# Swapping residues in a minibinder against dihydrofolate reductase

The target is dihydrofolate reductase from Vallitalea.

Target sequence: MNLIVAVDNNWAVGYKGGLLTYLPGDLPYFKEKTMNKVVVMGRKTLESLPKGKPLKGRKNVILTRDKNFSCENTVICHSKDEVIEYIRQFEAEDVLVIGGAEIYNLFMNSCKKAYVTRIYSELPADKYINNMDELENWGITWKSDINVHEGIEYQWTLYENREM

Starting minibinder sequence: MITEEAIKTLKKLLRSEEFRKEKKDLVRYYAEKLGDDENLKVADIILSLIEKAGYEEEVSDEKAIRILRLMEEAGFSDREIFHIVYAPLL

Predicted complex (target, then binder):
Amino acid sequence: MNLIVAVDNNWAVGYKGGLLTYLPGDLPYFKEKTMNKVVVMGRKTLESLPKGKPLKGRKNVILTRDKNFSCENTVICHSKDEVIEYIRQFEAEDVLVIGGAEIYNLFMNSCKKAYVTRIYSELPADKYINNMDELENWGITWKSDINVHEGIEYQWTLYENREM
Amino acid sequence: MITEEAIKTLKKLLRSEEFRKEKKDLVRYYAEKLGDDENLKVADIILSLIEKAGYEEEVSDEKAIRILRLMEEAGFSDREIFHIVYAPLL
Repeated sequence: MNLIVAVDNNWAVGYKGGLLTYLPGDLPYFKEKTMNKVVVMGRKTLESLPKGKPLKGRKNVILTRDKNFSCENTVICHSKDEVIEYIRQFEAEDVLVIGGAEIYNLFMNSCKKAYVTRIYSELPADKYINNMDELENWGITWKSDINVHEGIEYQWTLYENREM
Repeated sequence: MITEEAIKTLKKLLRSEEFRKEKKDLVRYYAEKLGDDENLKVADIILSLIEKAGYEEEVSDEKAIRILRLMEEAGFSDREIFHIVYAPLL
């Protein structure tokens, strides 16, 4: 399985139940990486999507402890192990964790690749993931050119896990 | 959130019947969640402007700015405005 995330200089991922910032240029990249694939997310991330609805053209796997939770056109799992067992039927390249912070941190060491949008700023935030630059098993293998939105620089990067 | 990118994207996407329908559905959904009669009146103006954009050869900057201002006036959050403008790209 892989992950896709946008982080600031402090590895922040969220603020007040939403995205850290809104980067329109990152949306086509996210769609390209996730379209026709399996996406794994927490319940709060699902609720942050347009109308609280699952992403079209993708198989949406929701991890929640609430055994009474249901949502149309989703797969509900209640533990990390249930998600891992469910995704065994798919190729590892076709499964991406898309958030939030707790879900990223829970699956990070189970991921082979990380598509990390680096936002070169310090933004208001209340949700963070582990700093992958401080993890010995993760290394950068590719970087895009620098992009700019409203004076904020950002860059697409690929991290690869040596132990996967 | 009135940015050059929001104006450009809104002008581009309003030329598509499919994207106008998606934007109208989002405007209705978020306006009903607010539940205020004043917000619903503002939302009706937004819906009318989106619909009229389909009969225009070109959407002006002024019309795009007006739609964005009305979304703020209606009380939509930054997240809701982002969804209305950009969700077809997601």

Both the structures and the verdicts on binding here are computed, read from predicted complexes and the scores of their interfaces, and nothing has been measured in a laboratory.

## Arginine in place of Glu22

What happens when arginine takes the place of Glu22, in the binder's second helix?

The predicted effect is negative, so the starting design remains the parent sequence, meaning the best design so far. In that parent, Glu22 forms a salt bridge with the target's Lys56. The swap leaves a positive side chain close to the same lysine, and the binder's His83 also loses its contact with the target's Leu49. Repulsion between like charges is the likely reason.

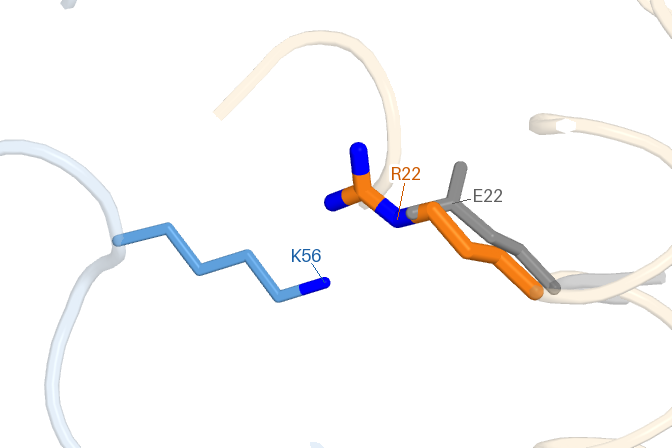
Close-up of arginine in place of Glu22, with the old side chain in gray, the new one in orange and the target's Lys56 in blue. Here and below, any dashes link polar atoms that lie close in one sampled model; some don't hold up in repeat predictions, and the text doesn't count them.

## Tyrosine in place of Glu5

Glu5 sits in the binder's first helix. How does the design fare with tyrosine there instead?

Predicted binding is improved, and tyrosine at position 5 is carried forward in the new parent sequence. Glu5 touches the target's Pro24 and His149 and hydrogen-bonds to that histidine. Tyr5 keeps only the contact with Pro24, and the binder's His83 no longer reaches the target's Leu49. Fewer contacts do not by themselves explain a gain. One plausible inference is that an aromatic ring suits a proline surface better than a charged side chain does.

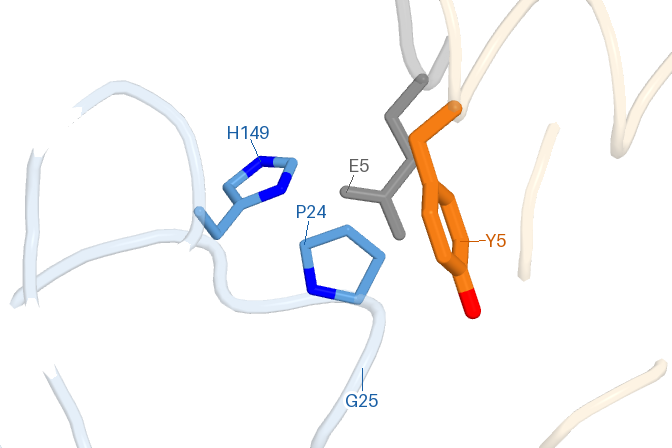
Close-up of tyrosine in place of Glu5, with the target's Pro24, Gly25 and His149.

## Isoleucine in place of Phe82

Can isoleucine stand in for Phe82, in the binder's last helix?

This variant is less likely to bind, by the model, and the parent sequence stays as it was. Phe82 lies against the target's Tyr22, Leu23, Pro24 and Leu27; Ile82 holds on to Tyr22 alone. Nearby, the binder's Arg79 loses its own contact with Tyr22, while His83 regains Leu49. Isoleucine is greasy too, but it is smaller and has no ring, so it probably covers too little of this patch.

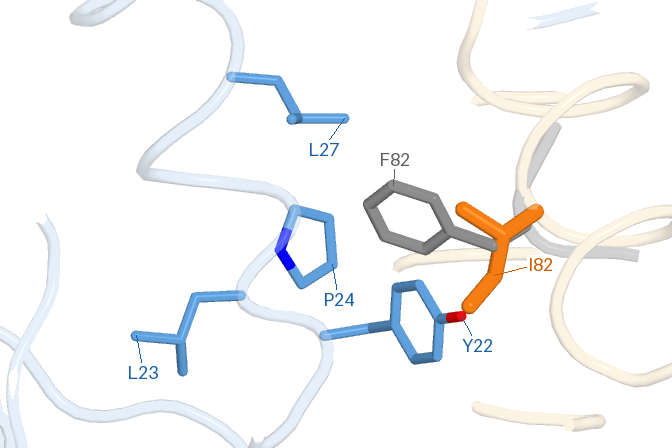
Close-up of isoleucine in place of Phe82, with the target's Tyr22, Leu23, Pro24 and Leu27.

## Leucine in place of Asp25, glycine in place of Ala87, glutamine in place of Leu89

What if three positions change together: leucine for Asp25 in the second helix, and glycine for Ala87 and glutamine for Leu89 in the last?

Predicted binding is greatly reduced, and none of the three swaps is kept. In the parent sequence, Asp25 forms a salt bridge with the target's Lys51, Ala87 rests against Pro50 and Leu89 against Leu27. For the variant, the model cannot place the binder with confidence, so there are no new contacts to read. The swaps remove a charge, trim a small side chain and make a greasy one polar. Any of these could hurt, and the trial cannot say which does.

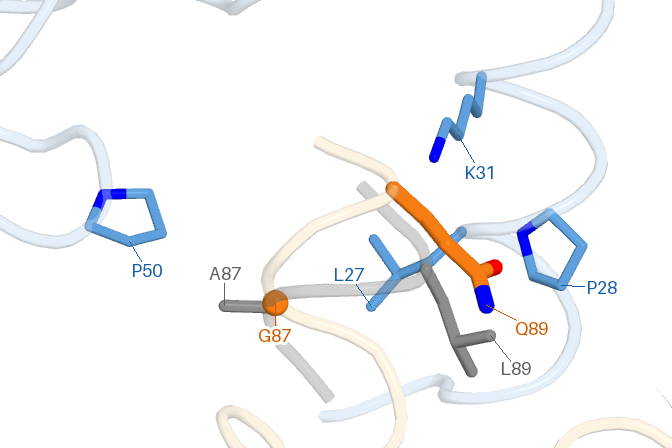
Close-up of glutamine in place of Leu89 and glycine in place of Ala87, with the target's Leu27, Pro28, Lys31 and Pro50.

## Glutamate in place of Pro88

Pro88 lies near the end of the binder's last helix. What does glutamate do in its place?

It is expected to help, and the parent sequence now carries Glu88 alongside Tyr5. The contacts look the same before and after: in both cases the binder's backbone at position 88 hydrogen-bonds to the target's Lys31. The new side chain makes no clear contact of its own, so the contacts leave the gain unexplained.

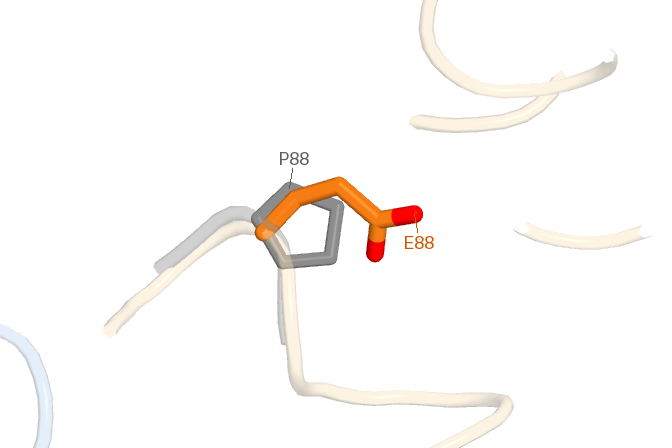
Close-up of glutamate in place of Pro88, where no target residue is close enough to be drawn.

## Glutamine in place of Lys23, lysine in place of Arg79, phenylalanine in place of Leu90

How does the design respond to glutamine for Lys23 in the second helix, lysine for Arg79 in the last helix and phenylalanine for Leu90 in the loop after it?

The group is expected to reduce affinity, and the parent sequence is unchanged. Position 23 has no steady contact with the target either way, and position 79 touches Tyr22 either way. Leu90 lies against the target's Leu27, Phe30 and Pro50; Phe90 loses Phe30 but keeps the backbone hydrogen bond to Arg58. The binder's Leu89 gains Pro28, while Ala87 loses Pro50. The bulkier ring may fit poorly at position 90, though three swaps made together cannot settle that.

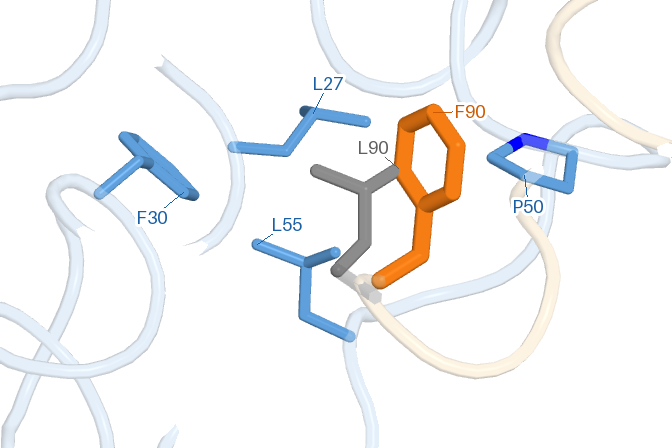
Close-up of phenylalanine in place of Leu90, with the target's Leu27, Phe30, Pro50 and Leu55.

## Asparagine in place of Tyr29

Does the second helix accept asparagine in place of Tyr29?

By the model, this variant is much less likely to bind, and Tyr29 stays in the parent sequence. Tyr29 rests against the target's Lys51, whereas Asn29 hardly meets it. The neighboring Tyr30 of the binder also loses its side-chain hydrogen bond to the backbone of Lys51. Asparagine is small and polar, so it probably cannot replace the broad surface of the ring.

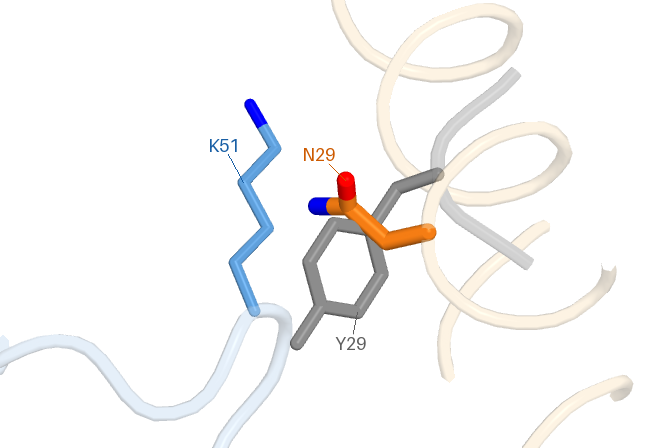
Close-up of asparagine in place of Tyr29, with the target's Lys51.

## Lysine in place of Arg79

What does lysine do in place of Arg79 when this is the only swap?

Predicted binding is essentially unchanged, and the parent sequence keeps Arg79. Arginine touches the target's Tyr22; lysine touches Tyr22 and also Ser48. Both side chains are long and positively charged, which may be why the model hardly distinguishes them.

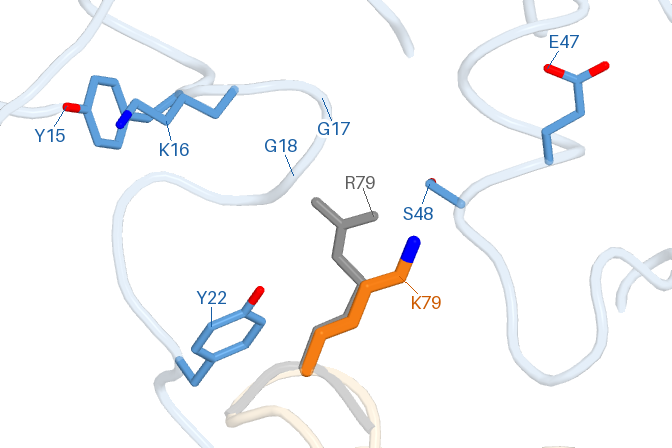
Close-up of lysine in place of Arg79, with the target's Tyr15, Lys16, Gly17, Gly18, Tyr22, Glu47 and Ser48.

## Phenylalanine in place of Tyr29, lysine in place of Arg79, tyrosine in place of Phe82

What is the combined effect of phenylalanine for Tyr29 in the second helix, with lysine for Arg79 and tyrosine for Phe82 in the last?

The predicted effect is positive, and all three swaps enter the parent sequence, joining Tyr5 and Glu88. Phe29 still rests against the target's Lys51. Lys79 touches Ser48, and its backbone hydrogen-bonds to Tyr22. Tyr82 keeps Tyr22, Pro24 and Leu27 but gives up Leu23. Lysine at 79 made no real difference alone, so the gain may come from the aromatic exchanges or from the combination. Both exchanges keep a ring in place, but neither has been tested by itself.

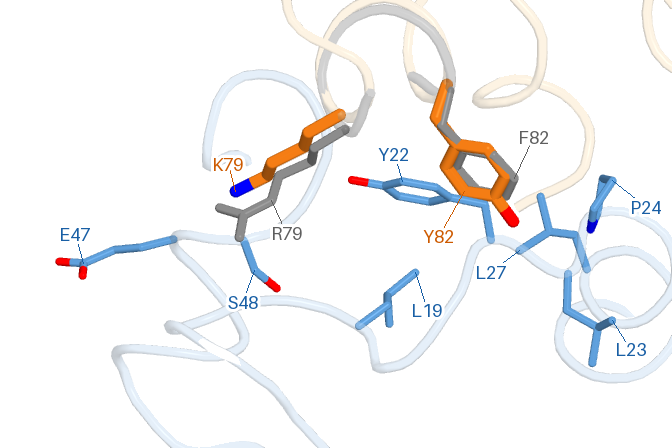
Close-up of tyrosine in place of Phe82 and lysine in place of Arg79, with the target's Leu19, Tyr22, Leu23, Pro24, Leu27, Glu47 and Ser48.

## Isoleucine in place of Leu26

Leu26 is in the second helix. Is isoleucine any different there?

The model sees next to no change, and the parent sequence keeps leucine. Either residue lies against the target's Lys51, and with isoleucine the binder's His83 also touches Leu49. The two side chains are alike in size and greasiness, which fits the flat result.

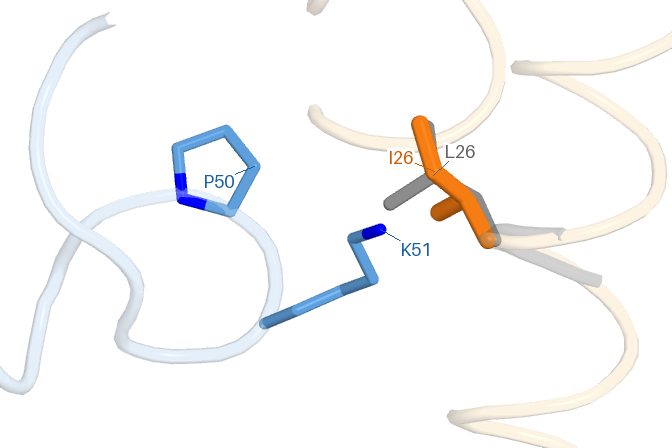
Close-up of isoleucine in place of Leu26, with the target's Pro50 and Lys51.

## Proline in place of Glu88

With the other swaps now in place, how does proline compare with Glu88?

Predicted binding is reduced, so Glu88 stays. The backbone hydrogen bond from position 88 to the target's Lys31 is present with either residue. What disappears is the salt bridge between the binder's Glu22 and the target's Lys56. That loss may contribute, but the local contacts do not show why glutamate is preferred here, only that the preference holds in both backgrounds.

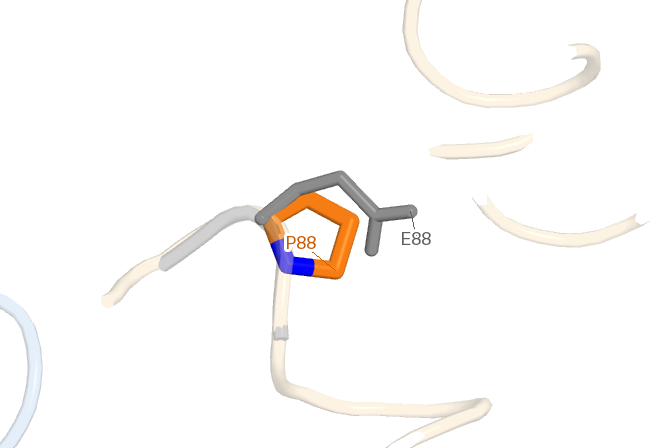
Close-up of proline in place of Glu88, where no target residue is close enough to be drawn.

## Serine in place of Asn39

What does serine do in place of Asn39, in the binder's third helix?

The outlook is about the same, by the model, and Asn39 remains in the parent sequence. Neither residue has a steady contact with the target. One small polar side chain replaces another away from the interface, so little change is unsurprising.

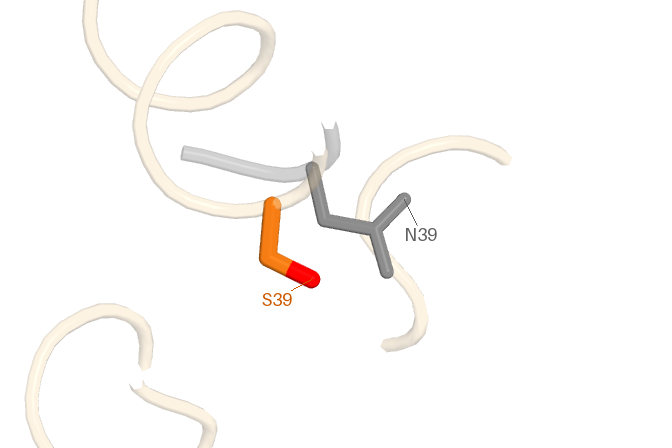
Close-up of serine in place of Asn39, where no target residue is close enough to be drawn.

## Serine in place of Asn39, arginine in place of Lys52, phenylalanine in place of Leu90

And if serine for Asn39 is joined by arginine for Lys52, also in the third helix, and phenylalanine for Leu90 in the final loop?

Together they are expected to hurt, and the parent sequence stands. Positions 39 and 52 have no steady contact with the target before or after. Leu90 lies against the target's Phe30, Pro50 and Leu55; Phe90 touches Leu27 and Pro50 instead, keeping the backbone hydrogen bond to Arg58. The binder's Ala87 loses Pro50. Since serine at 39 is neutral alone, suspicion falls on the bulkier side chain at 90, though arginine at 52 is not ruled out.

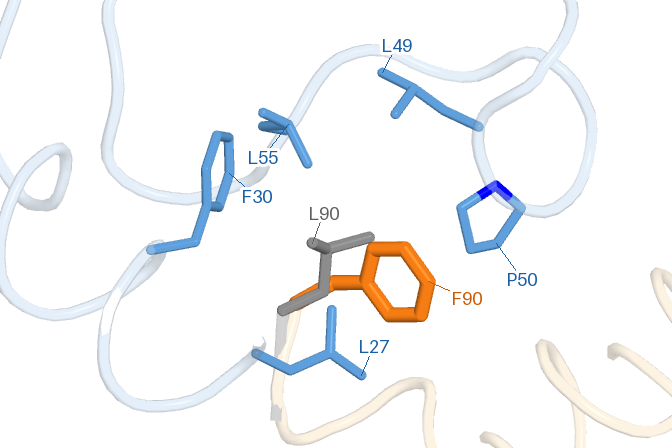
Close-up of phenylalanine in place of Leu90, with the target's Leu27, Phe30, Leu49, Pro50 and Leu55.

## Alanine in place of Asp25, arginine in place of Lys79, tryptophan in place of Tyr86

How does the binder fare with alanine for Asp25 in the second helix, and arginine for Lys79 and tryptophan for Tyr86 in the last?

The predicted effect is strongly negative, and the parent sequence keeps all three of its residues. Asp25 loses its salt bridge with the target's Lys51, since alanine carries no charge. Arg79 touches Tyr22 and its side chain hydrogen-bonds to the backbone of Gly17, in place of lysine's contacts. Trp86 still meets Pro24 and Leu27, as Tyr86 does. The lost salt bridge is the clearest suspect, but the swaps are not separated.

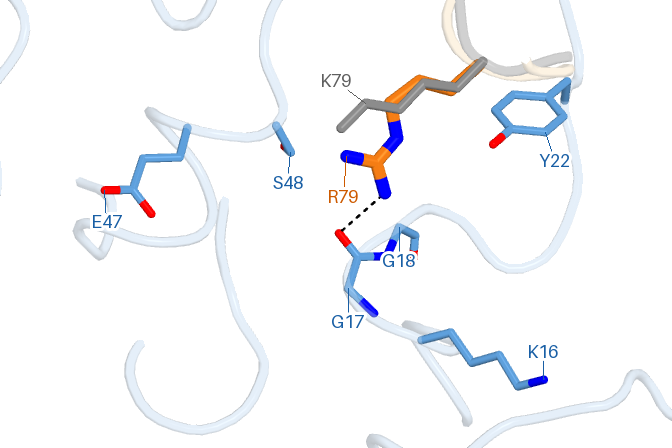
Close-up of arginine in place of Lys79, with the target's Lys16, Gly17, Gly18, Tyr22, Glu47 and Ser48.

## Methionine in place of Tyr82

Would methionine serve in place of Tyr82?

It is expected to reduce affinity, and Tyr82 is retained. Tyr82 lies against the target's Tyr22, Pro24 and Leu27, while Met82 keeps only Tyr22. Some contacts appear elsewhere, including one from the binder's Tyr5 to Leu23, but Tyr86 loses Pro24 and Leu90 loses Leu55. Methionine is greasy but not aromatic, and, as with isoleucine, that seems not to be enough.

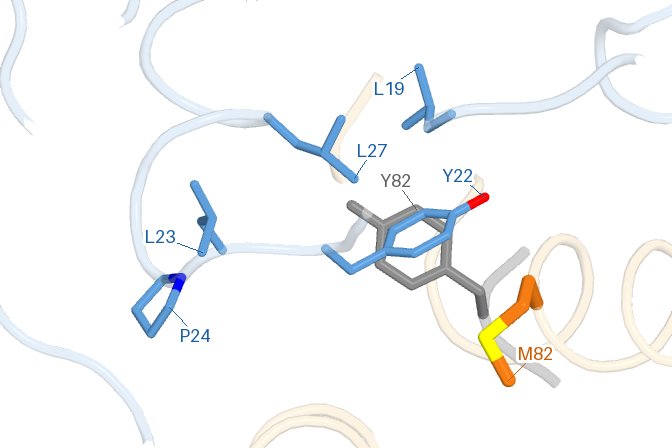
Close-up of methionine in place of Tyr82, with the target's Leu19, Tyr22, Leu23, Pro24 and Leu27.

## Glutamine in place of Glu22, aspartate in place of Tyr82, tyrosine in place of Glu88

What follows from glutamine for Glu22 in the second helix, with aspartate for Tyr82 and tyrosine for Glu88 in the last?

Predicted binding falls sharply, and the parent sequence is kept. Gln22 has no charge with which to hold the target's Lys56. Asp82 touches Tyr22 but not Pro24 or Leu27, and Tyr88 has only a marginal contact with Lys31. The whole binder shifts in the model, and Tyr86 loses Pro24 and Leu27. A small charged side chain on a greasy patch is a likely problem, but the blame cannot be divided.

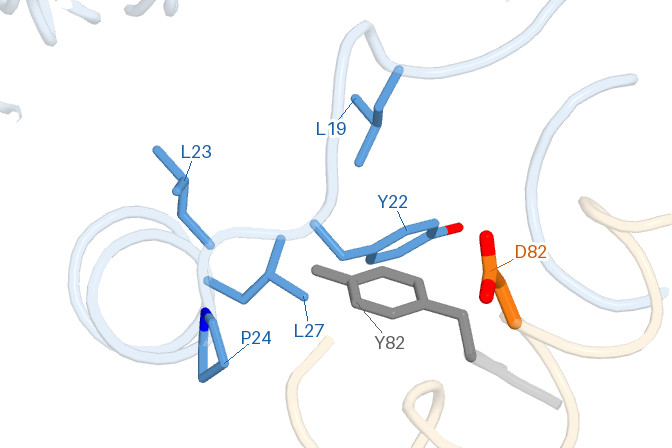
Close-up of aspartate in place of Tyr82, with the target's Leu19, Tyr22, Leu23, Pro24 and Leu27.

## The best design

The best design is the parent sequence that carries Tyr5, Phe29, Lys79, Tyr82 and Glu88. Its predicted binding is far better than that of the starting design, and the model is confident of its interface.

Final sequence: MITEYAIKTLKKLLRSEEFRKEKKDLVRFYAEKLGDDENLKVADIILSLIEKAGYEEEVSDEKAIRILRLMEEAGFSDKEIYHIVYAELL

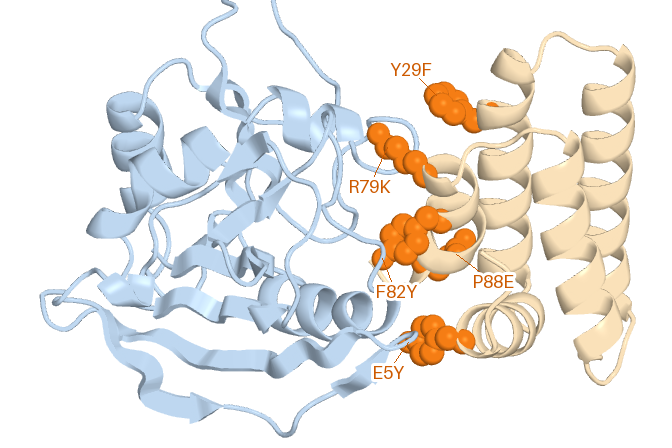
The whole final complex, with the target in pale blue, the binder in pale orange and the side chains that differ from the start as orange spheres.

## What this target wants from a binder

The predictions favor an aromatic side chain at position 82, facing the target's Tyr22, Pro24 and Leu27. Isoleucine and methionine each do worse there alone, and aspartate appears in a group that fares far worse. Tyr86 shares this patch, and tyrosine at position 5 is favored over glutamate beside Pro24.

Around the target's lysines, the binder does best with negative charge and a ring. Glu22 pairs with Lys56, and arginine there is unfavorable. Asp25 pairs with Lys51, and both groups that remove it do far worse, though it was never tested alone. Position 29 favors a ring against Lys51 and does badly with asparagine, while position 26 accepts leucine or isoleucine.

At the end of the binder, leucine at 90 looks safer than phenylalanine, which appears only in groups that do worse. Glutamate at 88 is preferred to proline for reasons the contacts do not reveal. Position 79 accepts either long, positive side chain.

What to avoid, then, is positive charge facing Lys56, small or polar side chains in the aromatic positions, and, more tentatively, the loss of Asp25 or extra bulk at 90.